The target is a PRELI/MSF1 domain-containing protein from Pneumocystis: MVKFYKSSYYYEYSWPIVTLAWFLRYPNPYSKHVVSVDVVDRYVDNQGCLRTTRLILKDGKLPKWGAKLFKISQSYILEDSIVNLESNEMHTFIRNLDHTKVMKVVENQTYSVSHNNSCQTFVNVTAQIKSSFGWGFTNKIEKFGVIKFSKNLINSRAGMTHVLKVLRDNGWAKHNNMFV

The starting design is a 67-residue minibinder: NKDSSAADMLVYLSYPEDLSEKSRIRFAKVLSRKIKEGDISEKAIDILEKDPSPEVRELIEIAKKNR

Co-folded model of the target and the binder:
């Protein structure tokens, strides 16, 4: 069986600055578990969209009982993104590459200009959480995964808000030389 | 606002060390429309004018003449 998560929310910032903050979001005070971020592919496709693939290494922060049981310490995450300047939309696709039998998380997000206010950005989030671990544990692991995903989303939003404030306060151009 | 446009964001984020010449040419074709529409800052245009690709520089010059 698979569990689904769905949520939507707004950032009180325009789409261009939110999109920039998204690429620059690591490091931030809410992302201490992110060990490294590497751009492994980036190009502009024949439709004029910027396509980026990043490889993210995260520390495994399982409870002690789970860490000992599964011997999980770190996990690679693959992040794909598509930025469309014609539609002012960003689509993101994020999935873990490690420990997928225990838990596979596939996250999709869209970032677009709010229909109600061009100075706001609308974010739509969906995720699928699936475990192939074993008899009797699949449902419990997937339920834990949904709760964990929801908490991680709260931290991710806090990290984004931090970066957005930095960009607003220090001027957008001052950060064009930050590491990416 | 032309100082905060999506075109400005992409110029500042990725240009040019992160993109192949093929990608930069595709990017310039998209940005030519933004230049013609006045939806890109002069600072971002200055960056594009200095691209090592003659094809990119030509696309930007034509777009500037047509705004």
């Amino acid at each position: 069986m698979v569990k689904f998560y769905k949520s939507s929310y707004y950032y009180e910032y325009s789409w261009p600055i939110v999109t920039l903050a998204w690429f620059l979001r690591y490091p931030n005070p809410y992302s201490k578990h992110v060990v490294s971020v590497d751009v492994v592919d980036r190009y502009v496709d024949n439709q004029g969209c910027l396509r980026t693939t990043r490889l993210i290494l995260k520390d495994g922060k399982l409870p002690k009982w789970g860490a000992k049981l599964f011997k999980i310490s770190q996990s690679y995450i693959l992040e794909d993104s598509i930025v469309n300047l014609e539609s002012n939309e960003m689509h993101t696709f994020i999935r873990n590459l490690d420990h997928t039998k225990v838990m596979k998380v596939v996250e999709n997000q869209t970032y677009s200009v709010s229909h109600n206010n061009s100075c706001q950005t609308f974010v739509n989030v969906t995720a699928q959480i699936k475990s192939s671990f074993g008899w009797g544990f699949t449902n419990k692991i997937e339920k834990f995964g949904v709760i964990k995903f929801s908490k991680n989303l709260i931290n991710s939003r806090a990290g984004m808000t931090h970066v957005l404030k930095v960009l607003r306060d220090n001027g957008w151009a001052k950060h064009n030389n930050m590491f990416v | 606002n032309k100082d905060s446009s999506a075109a400005d964001m992409l110029v500042y984020l990725s240009y040019p060390e992160d993109l192949s010449e093929k990608s930069r040419i595709r990017f310039a074709k998209v940005l030519s429309r933004k230049i013609k529409e006045g939806d890109i800052s002069e600072k971002a245009i200055d960056i594009l004018e200095k691209d090592p690709s003659p094809e990119v520089r030509e696309l930007i010059e034509i777009a500037k003449k047509n705004r």

The site spans a helical region of the target, including Trp15, Pro16, Leu20, Phe23 and Trp172, and a region of strands and loops, including Arg42 to Asn46, Leu50, Val83, Leu85 and Glu86. The binder's first helix reaches both, while its second helix and the loop before it lie along the strands and loops. Nothing here has been made or assayed, so all structures and binding effects are predictions.

## Variant 1: positions 6 and 27

Glycine in place of Ala6, with tryptophan in place of Phe27, is predicted to strengthen binding. In the first helix, Ala6 rests on target Trp15, whereas glycine only grazes target Pro16 and Leu85. In the second, Phe27 meets target Val44, and tryptophan also reaches Leu50 and Leu85. The larger ring plausibly covers this hydrophobic patch better, though neither swap is tried alone. Both carry forward.

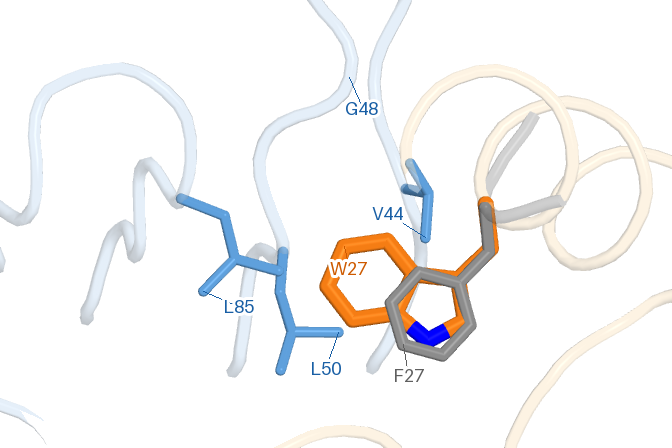
Tryptophan (orange) in place of Phe27 (gray), with target Val44, Leu50 and Leu85 in blue. Dashes in these pictures mark polar contacts in a single prediction; the text counts only contacts that most of the models share.

## Variant 2: positions 19 and 23

With threonine in place of Leu19 and asparagine in place of Ser23, predicted affinity falls sharply. In the best design so far, loop residue Leu19 lies against target Arg42, Tyr43 and Val44, and second-helix Ser23 hydrogen-bonds to the Val44 backbone. The variant cannot be placed reliably. Threonine offers less hydrophobic surface, and asparagine may fit the backbone less well. Neither is kept.

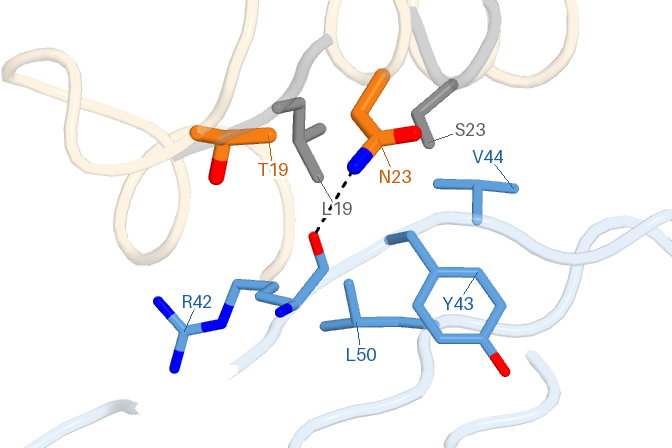
Threonine in place of Leu19 and asparagine in place of Ser23, beside target Arg42, Tyr43 and Val44.

## Variant 3: positions 12 and 31

The variant with methionine in place of Tyr12 and arginine in place of Leu31 ranks lower and is dropped. First-helix Met12 sits against target Trp172, which tyrosine only brushes, while second-helix position 31 skims target Leu85 either way. These contacts do not explain the decline. Losses elsewhere may: binder Ser4, Ser14 and Lys34 stop packing against target Trp172, Leu50 and Leu85, respectively.

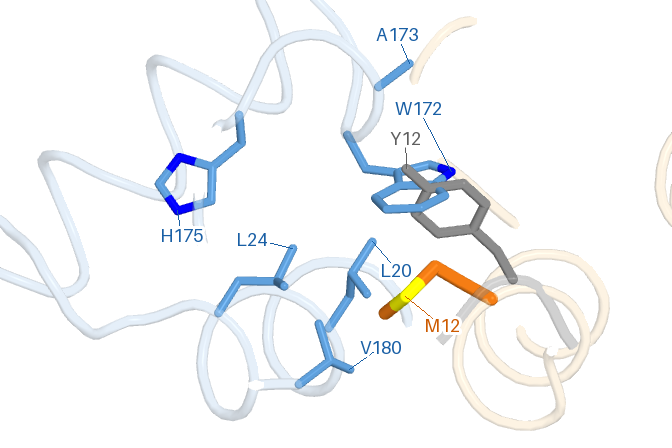
Methionine in place of Tyr12, near target Leu20, Trp172 and His175.

## Variant 4: positions 6 and 30

Computed binding goes down steeply with methionine in place of Gly6 and serine in place of Val30. Gly6 lies close to target Pro16 and Leu85, and second-helix Val30 covers target Gly48. No dependable pose emerges. Methionine may crowd the first spot, or the small, polar serine may leave the second uncovered. Both are discarded.

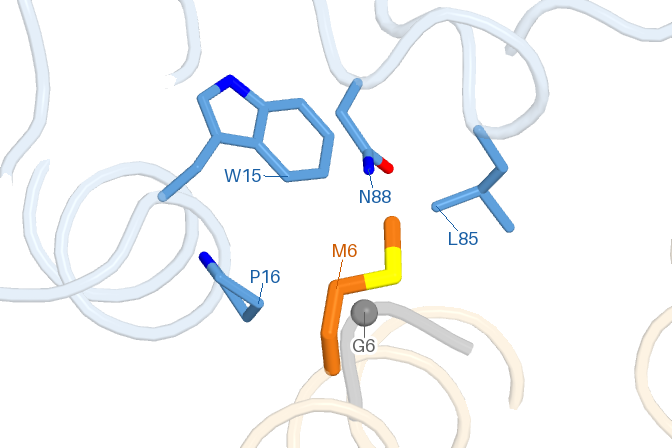
Methionine in place of Gly6, overlaid on the earlier design's pose near target Trp15, Pro16 and Leu85.

## Variant 5: positions 19 and 23

Glutamate in place of Leu19, with tyrosine in place of Ser23, is predicted to weaken binding greatly. The original pair fits against target Arg42 to Val44, but the new contacts are uncertain. A charge replaces a hydrophobic group and a bulky ring replaces a small side chain, and any attraction to target Arg42 apparently fails to compensate. Neither swap stays.

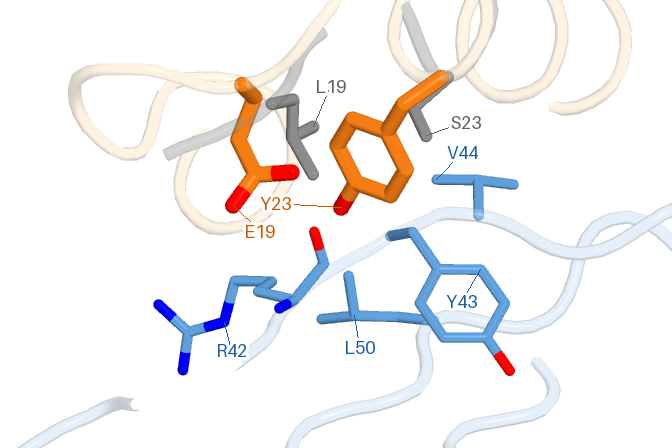
Glutamate in place of Leu19 and tyrosine in place of Ser23, overlaid on the earlier design's pose beside target Arg42 to Val44.

## Variant 6: positions 19 and 23

With proline in place of Leu19 and isoleucine in place of Ser23, the design ranks far lower and is set aside. Its position on the target is unresolved. Isoleucine has no hydroxyl to offer the backbone of target Val44, and proline may bend the loop away from the strand.

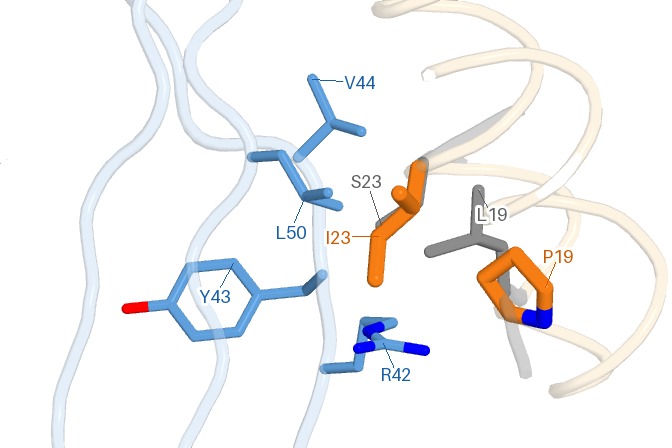
Proline in place of Leu19 and isoleucine in place of Ser23, overlaid on the earlier design's pose beside target Arg42 to Val44.

## Variant 7: positions 19 and 26

Histidine in place of both Leu19 and Arg26 makes predicted affinity fall a long way. Second-helix Arg26 runs along target Val44, Asp45 and Asn46 and hydrogen-bonds to the Val44 backbone. The variant has no trustworthy pose, but histidine probably matches neither arginine's reach nor leucine's hydrophobicity. The best design so far stands.

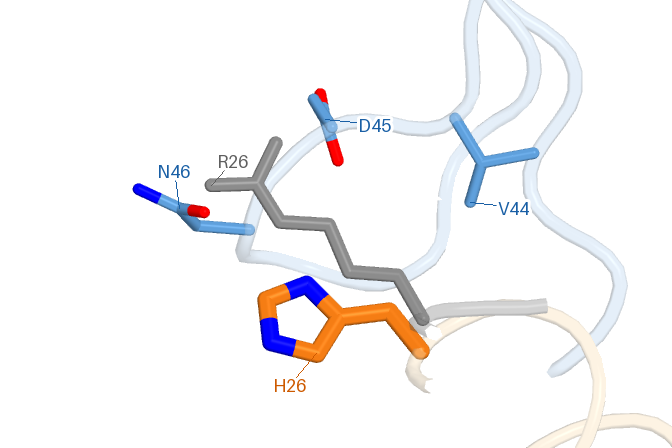
Histidine in place of Arg26, with target Val44, Asp45 and Asn46.

## Variant 8: positions 19 and 33

A binder with phenylalanine in place of Leu19 and glycine in place of Arg33 is predicted to bind more weakly. Glycine cannot form Arg33's salt bridge to target Glu86 and may loosen the second helix. Phenylalanine remains hydrophobic, but without a reliable pose its fit against the target strand is unknown. Both are dropped.

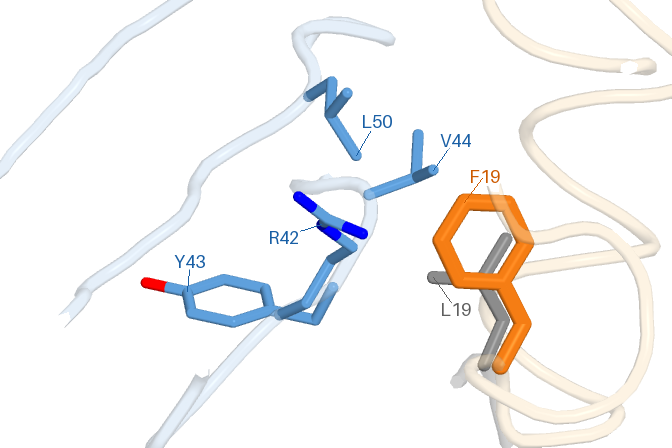
Phenylalanine in place of Leu19, with target Arg42, Tyr43 and Val44.

## Variant 9: positions 18 and 19

Computed binding goes down with proline in place of Asp18 and methionine in place of Leu19. Loop residue Asp18 forms a salt bridge with target Arg42, which binder Leu19 also touches. The new contacts are unclear, but the lost charge or a reshaped loop could be responsible. Neither swap is retained.

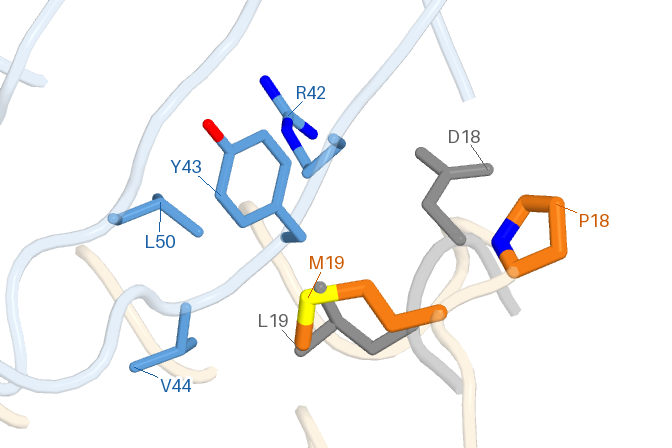
Proline in place of Asp18 and methionine in place of Leu19, near target Arg42 to Val44.

## Variant 10: positions 10 and 26

Asparagine in place of Leu10, with isoleucine in place of Arg26, ranks far lower and is discarded. First-helix Leu10 sits on target Val83 and Leu85, a nonpolar surface unlikely to suit an amide. Isoleucine cannot reproduce arginine's hydrogen bond to target Val44. Either could matter, and the variant cannot be positioned with confidence.

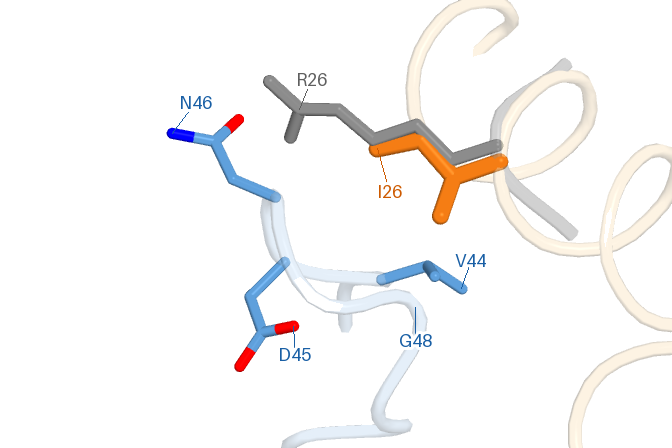
Isoleucine in place of Arg26, overlaid on the earlier design's pose by target Val44, Asp45 and Asn46.

## Variant 11: positions 18 and 19

Predicted affinity falls with threonine in place of Asp18 and alanine in place of Leu19. The loop gives up the charge that pairs with target Arg42 and much of the bulk that meets Arg42 to Val44. Both losses plausibly contribute, though the new arrangement is uncertain. The loop stays as it was.

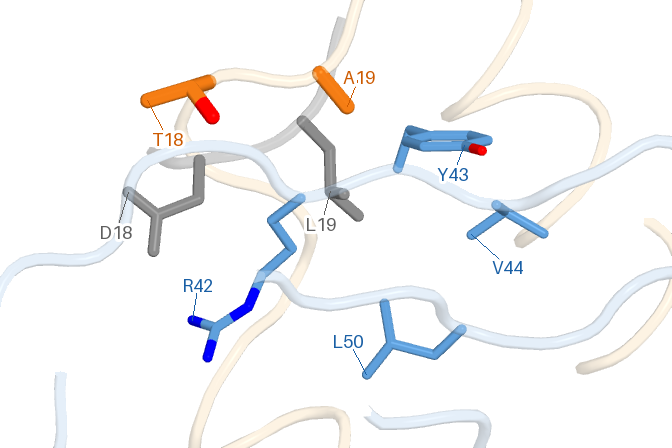
Threonine in place of Asp18 and alanine in place of Leu19, near target Arg42 to Val44.

## Variant 12: positions 10 and 39

Predicted affinity rises with methionine in place of Leu10 and asparagine in place of Asp39. Met10 keeps leucine's contacts with target Val83 and Leu85, and loop position 39 has no lasting target contact in either form. The flexible methionine may fit better, but the contacts do not explain the gain. Both swaps carry forward.

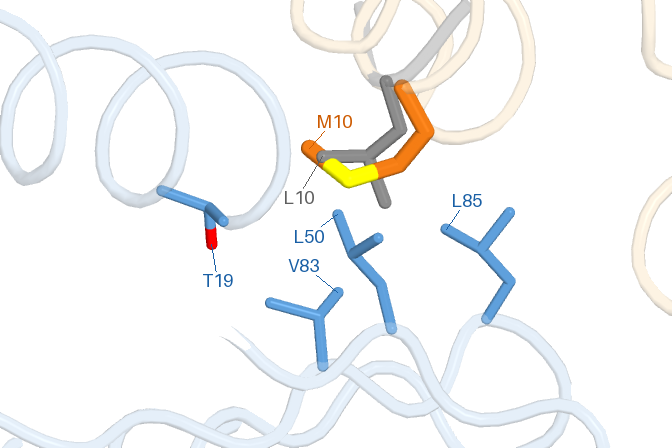
Methionine in place of Leu10, among target Thr19, Leu50, Val83 and Leu85.

## Variant 13: positions 9 and 44

With alanine in place of Met9 and methionine in place of Ala44, the binder is predicted to bind more tightly. First-helix position 9 trades target Pro16, Thr19 and Leu20 for Trp172, and binder Met10 picks up target Thr19. Binder position 44, in the third helix, makes no consistent target contact before or after. A smaller residue may let the first helix settle differently, though the two effects are not separated. Both swaps are kept.

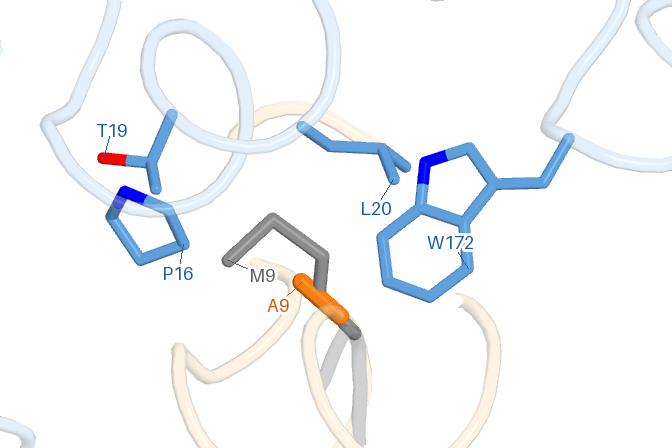
Alanine in place of Met9, with target Pro16, Thr19, Leu20 and Trp172.

## Variant 14: positions 4 and 22

Computed binding goes up with leucine in place of Ser4 and glutamate in place of Lys22. In the binder's opening loop, Ser4 touches target Trp172, and leucine adds Pro16 and Ile17. Second-helix position 22 has no stable target contact either way. The added hydrophobic packing is the likelier cause, even though binder Leu13 loses target Leu20. Both swaps join the best design so far.

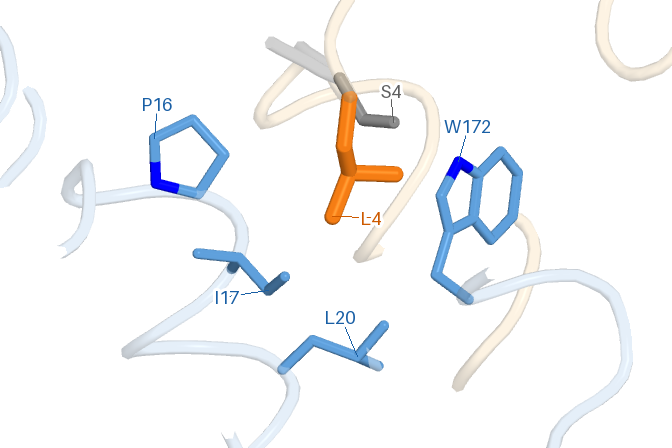
Leucine in place of Ser4, with target Pro16, Ile17 and Trp172.

## Variant 15: positions 12 and 23

Phenylalanine in place of Tyr12, with tyrosine in place of Ser23, is predicted to weaken binding. By now Tyr12 lies on target Leu20 and Trp172 and hydrogen-bonds to the His175 backbone; phenylalanine keeps only the packing. Binder Tyr23 likewise still meets target Tyr43 and Val44 but lacks serine's hydrogen bond, and binder Ser14 loses target Leu50. Packing alone seems not to replace these bonds. Both swaps are dropped.

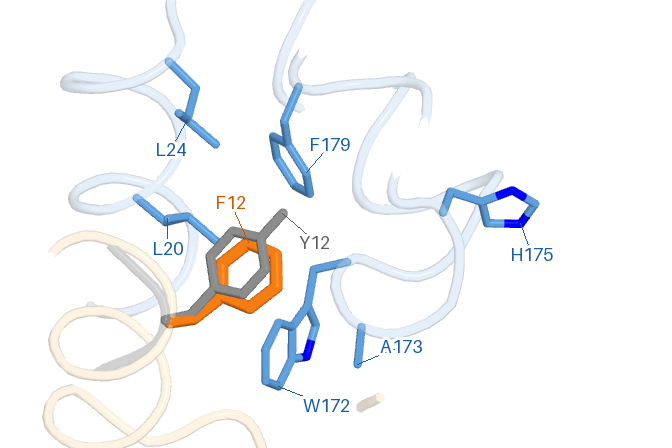
Phenylalanine in place of Tyr12, with target Leu20, Trp172 and His175.

## Variant 16: positions 8 and 26

With asparagine in place of Asp8 and tyrosine in place of Arg26, the binder is predicted to bind far more weakly. The pose shifts, and first-helix position 8 leaves target Trp172 for a glancing contact with Leu85. Binder Tyr26 covers target Val44 to Asn46 and adds Gly48, but the hydrogen bond to Val44 is gone, which may contribute to the shift. Neither swap is kept.

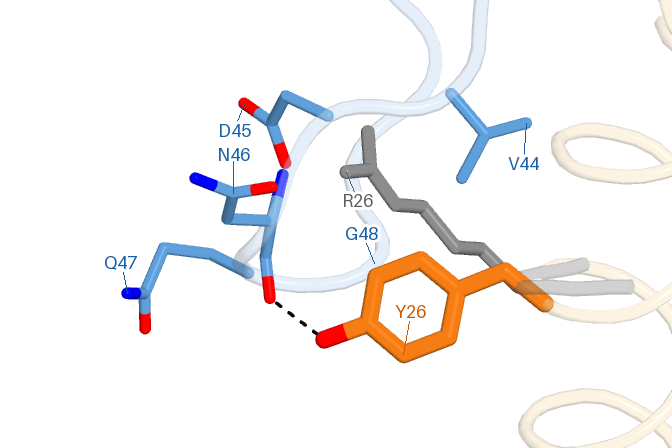
Tyrosine in place of Arg26, beside target Val44 to Gly48.

## The resulting design

Variant 14 is the best overall and ranks far higher than the start, with a confidently predicted interface. It carries Leu4, Gly6, Ala9, Met10, Glu22, Trp27, Asn39 and Met44, the last of which now touches target Trp172.

Its sequence is: NKDLSGADAMVYLSYPEDLSEESRIRWAKVLSRKIKEGNISEKMIDILEKDPSPEVRELIEIAKKNR

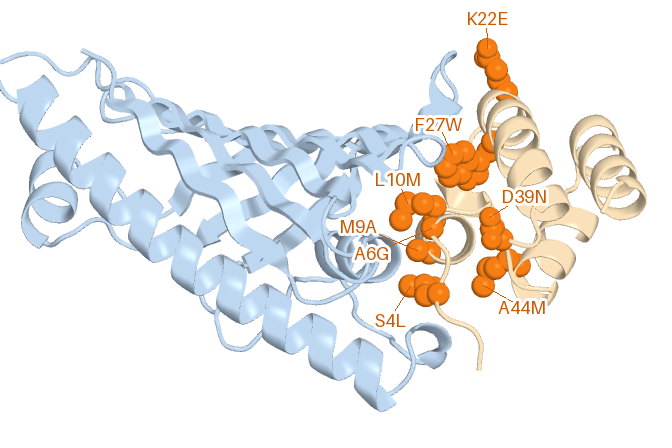
The final complex, with the target pale blue, the binder pale orange and side chains that differ from the start as orange spheres.

## What the target wants

Along the target strand from Arg42 to Asp45, the predictions favor an acidic residue at binder position 18 to pair with target Arg42, leucine at 19, and a small serine at 23 and long arginine at 26 that both hydrogen-bond to the target's Val44 backbone. Every variant altering these ranks lower, although swaps always come in pairs.

On the target patch of Val44, Leu50, Val83 and Leu85, they favor substantial hydrophobic side chains, as in binder Met10 and Trp27. Nearby, binder Val30 covers target Gly48, and binder Arg33 pairs with target Glu86. Around target Trp172, they favor a hydrophobic residue at binder position 4, a small one at 9, and tyrosine at 12 to reach the backbone of target His175.

The predictions argue against trading backbone hydrogen bonds for bulk or removing either salt bridge. More tentatively, they disfavor a large side chain at binder position 6 and polar ones at 10, 19 or 30.